The target is a pyridoxamine 5'-phosphate oxidase family protein from Chloroflexota.

Target sequence: MGTLHLPPEVEAVFREFRTCEFTTVNRQGQPLTWPTEPYYDAPEGRLIVTASIAFPVKAYNARRHPQVAMLFSDPTGAPLSDPPAVLVQGEATVTELVDDPAWSYAMFKESVLRQPRARSFVSNPLARRLFTFQFQRLAICVQPQRILVWPRGDRGQTPTELEVRYVE

Starting minibinder sequence: GPTLEELVDEAEALQKRLIRIVKRDMVPASDPKFWRLAELARASHAVSNAAPGATPDNFGDFRRKLRRFQRLFREFLVTDAAEAGQ

Predicted structure:
């Protein structure tokens, strides 16, 4: 569908936040929330969260019940000054296990740049061989349906709802 | 006994096999097999996480985690074969 039309400060949240609170609904209808690393796929106008095969529950929940939420509330580690808090509600599509080398490389590169733990794996040749297991992941692709924004993260105020639309 | 490099070869081969099983069998969370696969995957992560600290002269922790992963994998295969025969 193309790039989302976003205020610059909201786009910066999607690009720069290190974590979001990702919510799925389980078989019993109970919401479950995990801190996860978000990725912004600007060309396709969507957000991406991944799940390890070791901890696959969020992917299974999202596949069964595609209505999910991503809350961007914690700016820790992002190079942003007074960013907004953002809630995204959207529809998830969950991939098969990702085995696209180009996509996996792009995702791995961003993870290494953001995550000090990943650096310890890449510096040791034997550990590098076993590091690829960490990147055998399911991708949970979230198409935004509703976006709520709290300016400067001030959740005491009524949020602004953005119209979800795409740049032509 | 085996060298660190030989143990890494074993670990890598077993991790690749686990990945193939997971891709083939994407079972629902209500199936007990799902939780057994998750346990295996956690044991595999423990092996990977031990690798940066392993050296040719000191890899006992890595070896212990690999032997646990191997044991859990063998048990998984036995149980899986039994269930498939029913």
């Amino acid at each position: 569908m193309g790039t989302l039309h976003l205020p610059p400060e909201v786009e910066a949240v999607f690009r720069e936040f290190r974590t979001c609170e990702f919510t799925t609904v389980n078989r019993q209808g109970q919401p479950l929330t995990w801190p996860t690393e978000p990725y912004y796929d600007a060309p396709e106008g969507r957000l991406i969260v991944t799940a390890s095969i070791a901890f696959p529950v969020k992917a299974y929940n999202a596949r069964r019940h595609p209505q999910v939420a991503m809350l961007f509330s914690d700016p820790t580690g992002a190079p942003l000054s007074d960013p907004p808090a953002v809630l995204v509600q959207g529809e998830a599509t969950v991939t098969e296990l990702v085995d696209d080398p180009a996509w996996s490389y792009a995702m791995f590169k961003e993870s290494v740049l953001r995550q000090p733990r990943a650096r310890s794996f890449v510096s040791n040749p034997l550990a590098r061989r076993l590091f690829t297991f960490q990147f055998q992941r399911l991708a949970i692709c979230v198409q935004p349906q509703r976006i709520l924004v709290w300016p400067r993260g001030d959740r005491g105020q009524t949020p602004t709802e953005l119209e979800v639309r795409y740049v032509e | 006994g085996p060298t660190l490099e030989e143990l890494v070869d074993e670990a890598e081969a077993l991790q690749k096999r686990l990945i193939r099983i997971v891709k083939r069998d994407m079972v629902p969370a209500s199936d007990p097999k799902f939780w057994r696969l998750a346990e295996l995957a956690r044991a595999s992560h423990a092996v990977s996480n031990a690798a940066p600290g392993a050296t040719p002269d000191n890899f006992g922790d890595f070896r212990r985690k690999l032997r646990r992963f191997q044991r859990l994998f063998r048990e998984f295969l036995v149980t899986d074969a039994a269930e498939a025969g029913q």

All structures and binding outcomes here were computed rather than measured.

The first variant combined Ala11Phe and Ala29Val. In the starting binder, Ala11 in helix 1 lay against target Leu130, and loop residue Ala29 grazed target Tyr60. The binder with both substitutions was predicted to underperform the starting design by a wide margin. No reliable bound arrangement emerged, and the pair was discarded. A phenyl ring may have crowded Leu130, but neither substitution was tested alone.

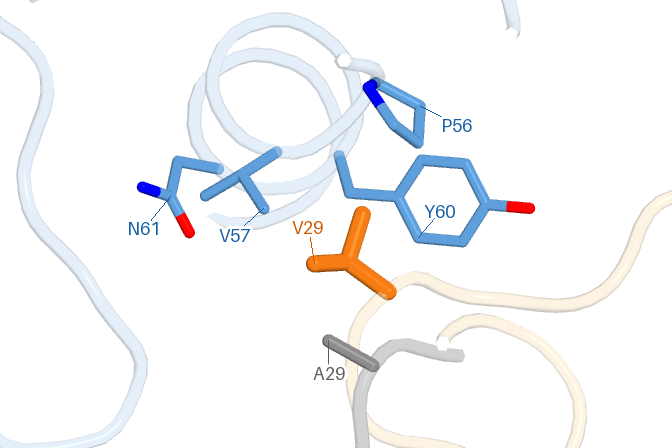
Ala29Val laid onto the earlier design's pose near target Pro56, Val57, Tyr60 and Asn61, with the old side chain gray, the new one orange and target residues blue. In every panel, a dashed line is a polar contact in that particular model; the text counts only contacts that most of the models share.

Asp9Gly removed a helix 1 carboxylate that formed a salt bridge with target Arg129. Under this substitution, predicted affinity held steady. Gly9 hardly reached the arginine, while binder Ala38 gained contact with target Pro56. The salt bridge appeared dispensable, perhaps because binder Glu12 also paired with Arg129. The starting design remained the running best.

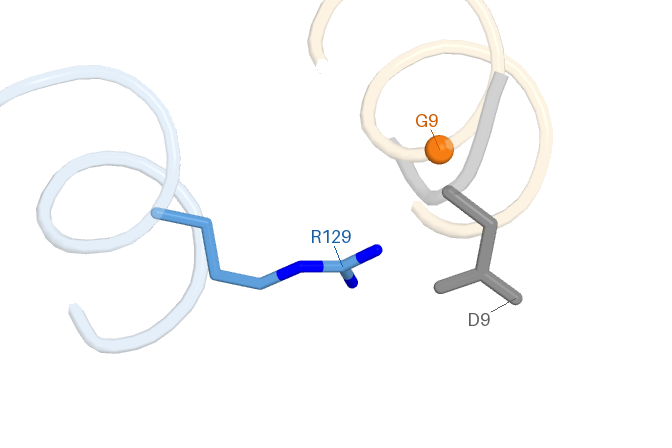
Asp9Gly beside target Arg129.

Glu5Gln and Ala51Arg came next. Binder Glu5 in helix 1 only brushed target Arg129, and Ala51 in helix 2 rested on target Ala127. This variant had far lower predicted affinity than the running best and was dropped. It could not be placed on the target with confidence. A long, charged arginine may have suited the nonpolar surface around Ala127 poorly, although Glu5Gln could have contributed.

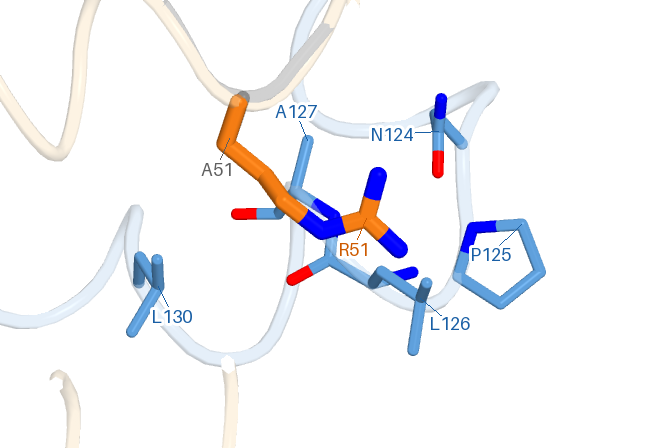
Ala51Arg laid onto the earlier design's pose near target Asn124, Pro125, Leu126, Ala127 and Leu130.

Ala51Leu and Pro52Val altered neighboring positions in helix 2. Both original residues touched target Ala127, and Pro52 also met target Phe121 and made a backbone hydrogen bond to Asn124. The binder with this pair was predicted to match the running best and was not kept. Leu51 spread onto target Leu126 and Leu130 and bonded to Asn124 through its backbone. Val52 kept its backbone bond and lay against target Ser120 and Phe121. Binder Glu12 and Gln15 gained contact with Leu130 as Val8 and Phe62 lost it, suggesting that packing was merely redistributed.

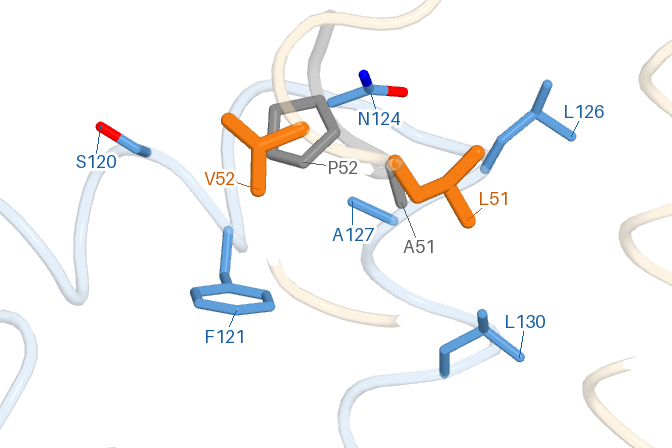
Ala51Leu and Pro52Val among target Ser120, Phe121, Asn124, Leu126, Ala127 and Leu130.

His45Met was paired with Ala51Ser, both in helix 2. Binder His45 hydrogen-bonded to target Ser52 and touched Ala54 and Phe133, while binder Ala51 sat on target Ala127. Under these substitutions, predicted affinity went up, and the variant became the running best. Met45 gave up the hydrogen bond but kept the packing and extended it to target Gln134. Ser51 stayed on Ala127, and binder Ala38 met target Pro56. Flexible, nonpolar methionine may have fitted better beside Phe133, though its effect could not be separated from the serine's.

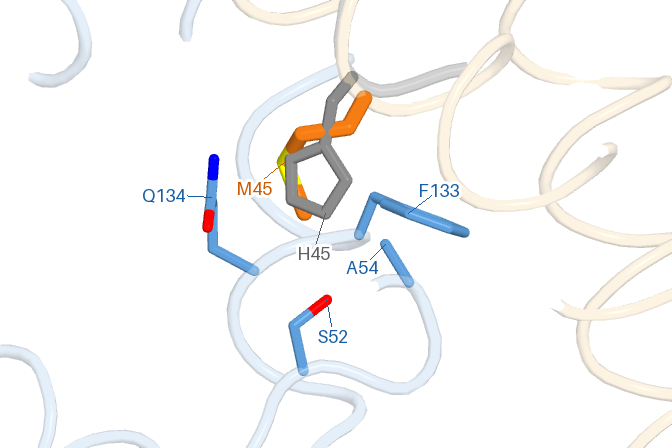
His45Met with target Ser52, Ala54, Phe133 and Gln134.

Ala41Ser added a hydroxyl to a helix 2 residue nestled against target Ile53 and Ala54. The variant was similar to the running best in predicted affinity and was set aside. Ser41 preserved both contacts and also reached target Phe133, so the site seemed to accept either small side chain.

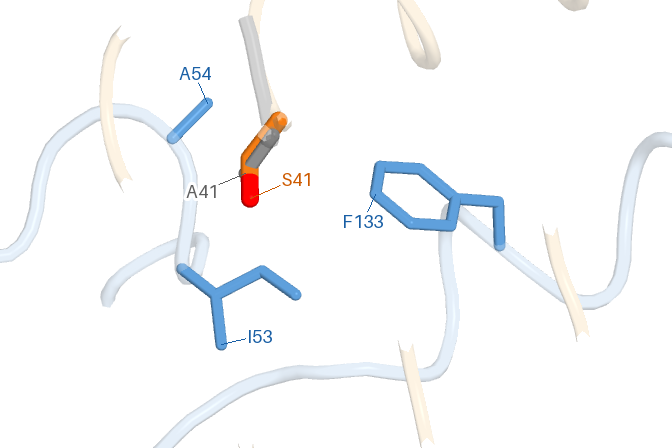
Ala41Ser next to target Ile53, Ala54 and Phe133.

Arg42Tyr replaced a helix 2 arginine that lay along target Ala54 and Phe55 and hydrogen-bonded to the Ala54 backbone. The binder with Arg42Tyr was predicted to underperform the running best, so arginine stayed. Tyr42 touched only Phe55. The rigid ring apparently could not reproduce the arginine's combination of flexible packing and hydrogen bonding.

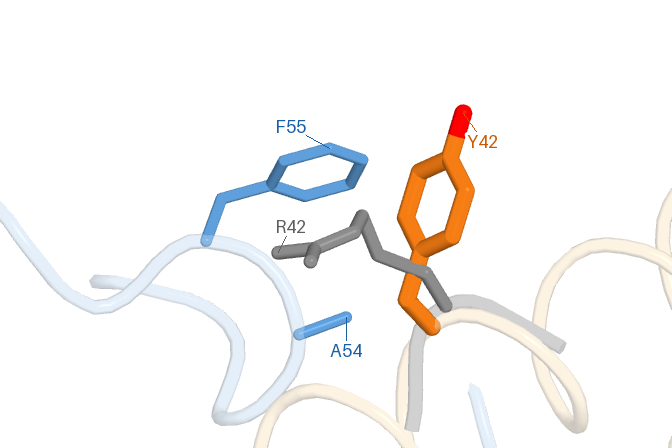
Arg42Tyr beside target Ala54 and Phe55.

Pro52Val was then tried alone. In the running best, binder Pro52 contacted target Ser120, Phe121 and Ala127, with a backbone hydrogen bond to Asn124. Under Pro52Val, computed affinity was essentially unchanged, and proline was retained. Valine lost only the Ala127 contact, suggesting that another compact nonpolar residue could do the same job.

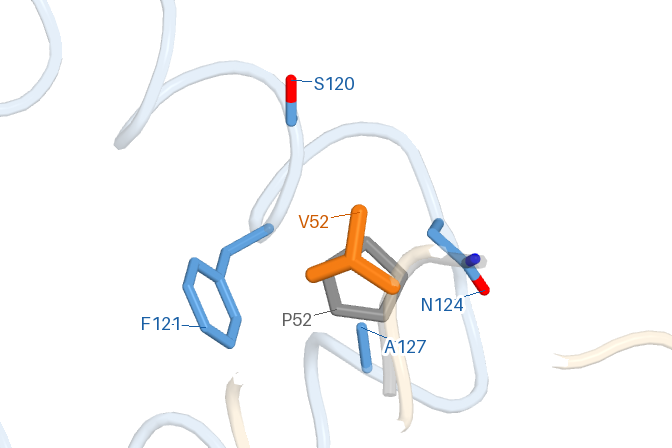
Pro52Val with target Ser120, Phe121, Asn124 and Ala127.

Asp9Glu and Val27Leu each lengthened a side chain in helix 1. Binder Asp9 paired with target Arg129, and Val27 hydrogen-bonded through its backbone to target Tyr60. This variant's predicted affinity was similar to that of the running best, and neither substitution was adopted. Glu9 made only glancing contact with Arg129 despite keeping the charge. Leu27 preserved the hydrogen bond, which required no particular side chain.

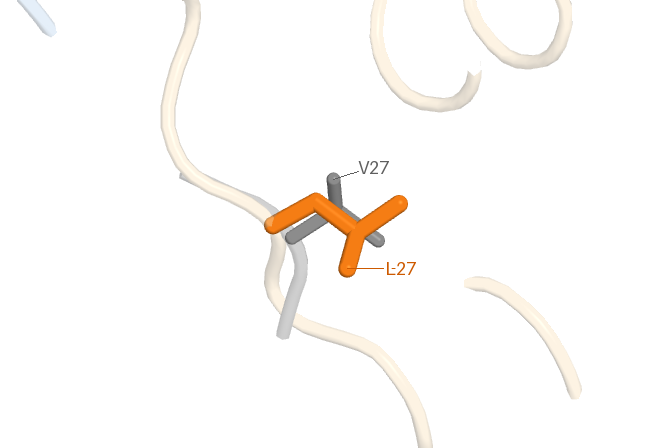
Val27Leu, with no target residue close enough to be drawn.

Glu12Trp and Ile19Lys also fell in helix 1. Binder Glu12 lay against target Arg129 and formed a salt bridge with it, while Ile19 touched target Phe133 and Gln136. The binder with these substitutions was predicted to underperform the running best and was rejected. Trp12 touched Arg129 and Leu130 but offered no negative charge, and Lys19 kept only Gln136. Losing the salt bridge, the nonpolar contact with Phe133, or both probably outweighed binder Met26's added packing on target Tyr60 and Leu138.

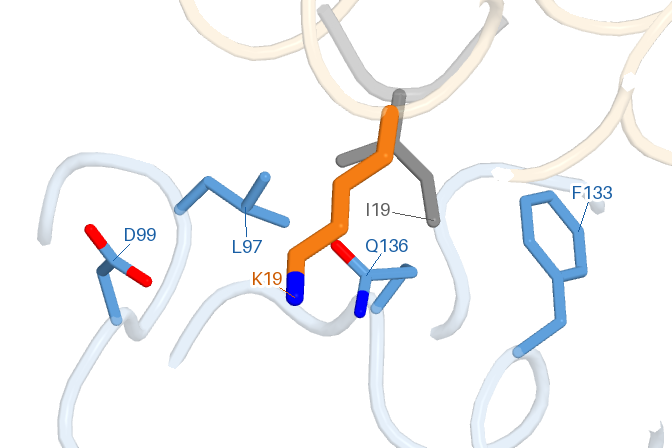
Ile19Lys near target Leu97, Asp99, Phe133 and Gln136.

Pro28Ser and Ser44Gly followed. Binder Pro28, at the end of helix 1, skimmed target Tyr60, and Ser44 in helix 2 rested against target Phe133. Under this pair, predicted affinity rose, and both substitutions entered the running best. Ser28 had no consistent target contact and Gly44 scarcely met Phe133, although binder Met26 gained contact with target Pro56. The substituted residues' own contacts did not explain the gain, but the helices may have settled differently against the target.

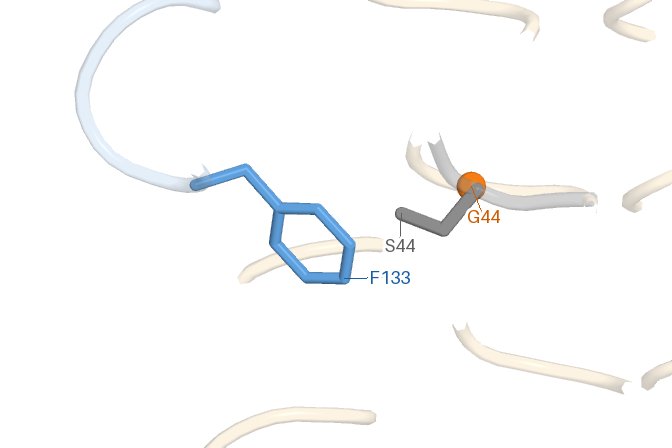
Ser44Gly beside target Phe133.

Ala29Val was next combined with Arg42Ser. Binder Ala29 now lay against target Tyr60, and Arg42 still held target Ala54 and Phe55. The variant had lower predicted affinity than the running best and was discarded. Val29 kept the Tyr60 contact, whereas Ser42 lost the hydrogen bond and Phe55 and barely reached Ala54. The shortened side chain at 42 was the likelier cause, though the valine could not be excluded.

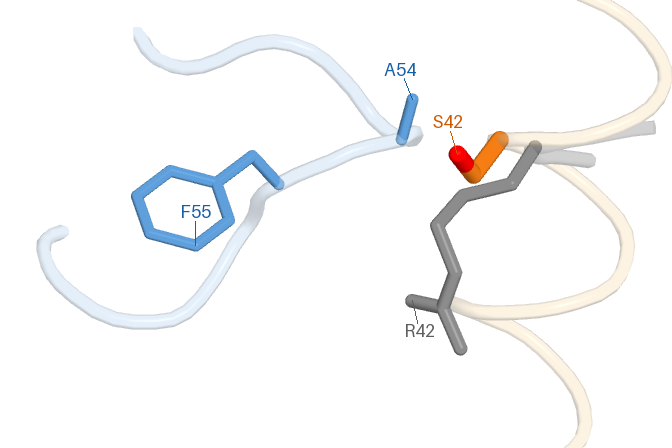
Arg42Ser near target Ala54 and Phe55.

Arg42His was tested with Ala54Leu. Binder Arg42 made its usual contacts with target Ala54 and Phe55, while the binder's own Ala54, in a loop, grazed target Asn124. The binder with both substitutions was predicted to match the running best and was not carried forward. His42 touched only Phe55, and Leu54 reached target Leu126. Binder Phe34 also lost target Tyr60, and Ser48 lost Phe121. The leucine may have offset these losses, or histidine may have been better tolerated than tyrosine. Either way, the arginine's hydrogen bond did not appear indispensable.

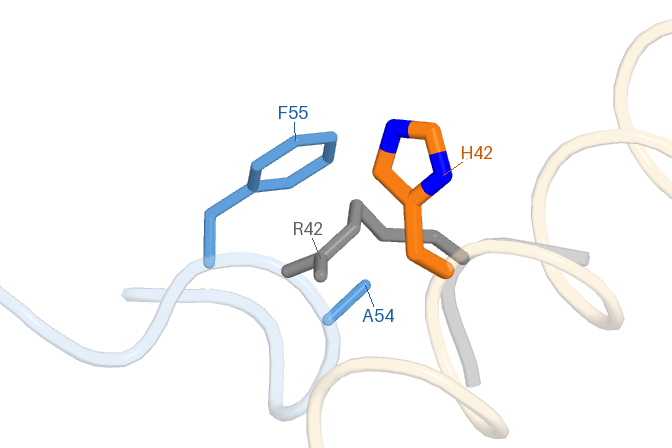
Arg42His beside target Ala54 and Phe55.

Pro32Gly changed a residue near the start of helix 2 that had no lasting contact with the target. Under Pro32Gly, predicted affinity went up, making this the running best. Gly32 also stayed off the target, but binder Val27 gained a backbone hydrogen bond to target Arg63, Met26 met target Leu138, and Lys23 shifted from target Leu97 to Glu96. Replacing rigid proline with flexible glycine probably let the turn between the helices adjust to this surface.

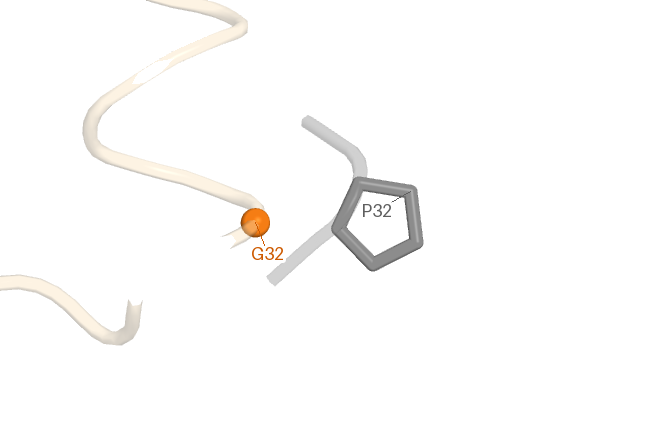
Pro32Gly, with no target residue near enough to be drawn.

Phe34Gln and Ala38Arg put polar side chains into helix 2. Binder Phe34 lay against target Pro56, Tyr60 and Leu138, and Ala38 against Pro56. This variant's predicted affinity was far lower than that of the running best, and it was rejected. Gln34 kept only Tyr60, while Arg38 still touched Pro56. Binder Val27 lost its hold on target Arg63 and Thr95, and Lys23 slipped back to Leu97. Removing the aromatic ring, adding charged bulk, or both probably disrupted a hydrophobic patch and unseated the nearby turn.

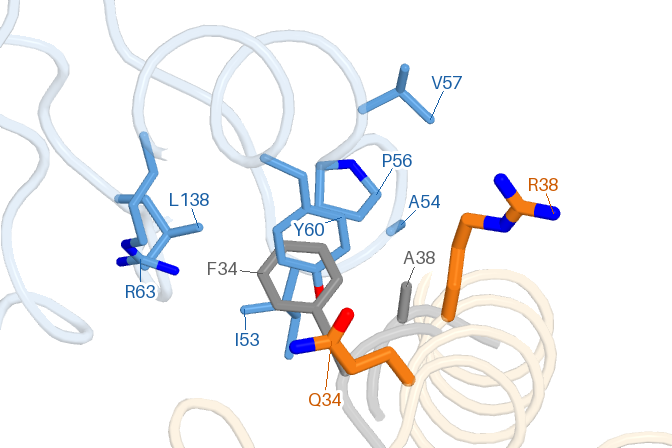
Phe34Gln and Ala38Arg among target Ile53, Ala54, Pro56, Val57, Tyr60, Arg63 and Leu138.

Asn49Asp introduced a charge where the helix 2 asparagine hydrogen-bonded to target Arg117 and Gln134. The binder with Asn49Asp was predicted to match the running best, and asparagine stayed. Asp49 kept only the Gln134 bond and formed no salt bridge with Arg117, so a nearby opposite charge was evidently no guarantee of pairing.

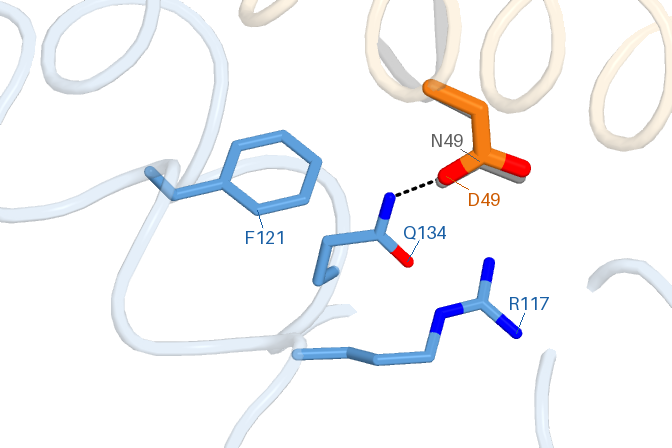
Asn49Asp near target Arg117, Phe121 and Gln134.

Asp9Phe exchanged the binder's helix 1 aspartate, still paired with target Arg129, for an aromatic ring. Under Asp9Phe, predicted affinity held steady, and the substitution was left behind. Phe9 only skimmed Arg129, and binder Glu12 lost its packing against that residue. Together with the glycine and glutamate variants, this suggested that position 9 contributed little.

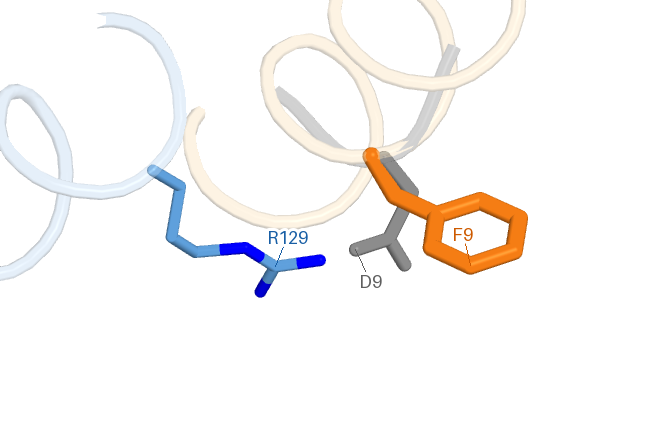
Asp9Phe beside target Arg129.

Val8Thr was combined with Phe62Met. Binder Val8 in helix 1 touched target Leu126, Arg129 and Leu130, and Phe62 in helix 3 also met Leu130. The variant resembled the running best in predicted affinity and was not adopted. Thr8, shaped much like valine, kept the same partners, while Met62 barely reached Leu130. Binder Ser51 gained a backbone hydrogen bond to target Asn124, and Lys23 lost target Glu96. These small changes may have balanced out.

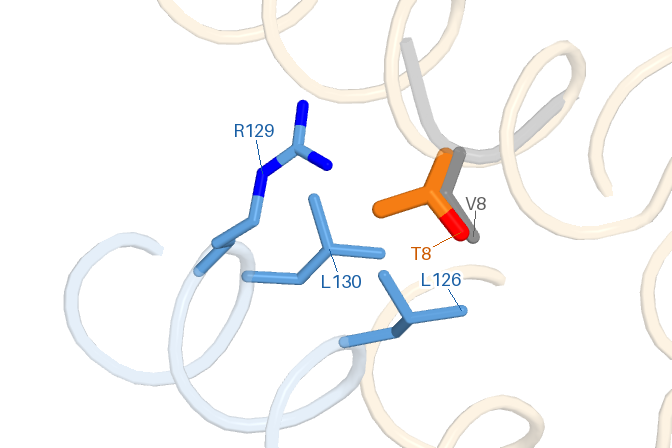
Val8Thr with target Leu126, Arg129 and Leu130.

The best design overall carried Pro28Ser, Pro32Gly, Ser44Gly, His45Met and Ala51Ser. Its interface was modelled with confidence, and it was predicted to bind far better than the starting design.

Final sequence: GPTLEELVDEAEALQKRLIRIVKRDMVSASDGKFWRLAELARAGMAVSNASPGATPDNFGDFRRKLRRFQRLFREFLVTDAAEAGQ

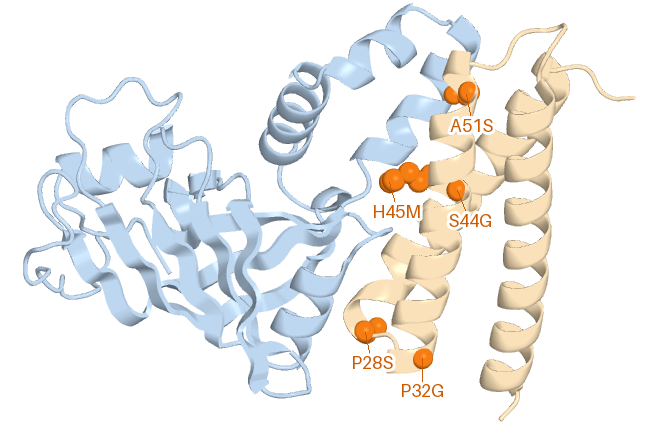
The whole final complex, with the target pale blue, the binder pale orange and the side chains that differ from the start as orange spheres.

The predictions favored a binder that covered the target's nonpolar patches with side chains of suitable size. Binder Phe34, Trp35, Met26 and a small Ala38 covered the region around target Pro56, Tyr60 and Leu138. Nonpolar Leu18, Ile19 and Met45 met target Phe133, while Leu4, Val8 and Ala11 lined the target helix bearing Leu126 and Leu130. Small or compact residues suited binder positions 41, 44 and 52, and position 51 accepted serine or leucine in paired substitutions.

Among polar contacts, the predictions supported keeping binder Glu12 opposite target Arg129, Arg42 against target Ala54 and Phe55, and a hydrogen-bonding residue at 49 for target Gln134. Position 9 was permissive. Glycine was favored over proline at 32, and in the final model the adjoining turn engaged target Arg63 through backbone hydrogen bonds and a salt bridge from binder Asp31.

The predictions argued against tyrosine at binder position 42 and, less certainly, serine there. They also counseled against a large ring at 11 or 12, lysine at 19, glutamine at 34 and arginine at 38 or 51, although each was tried only alongside another substitution.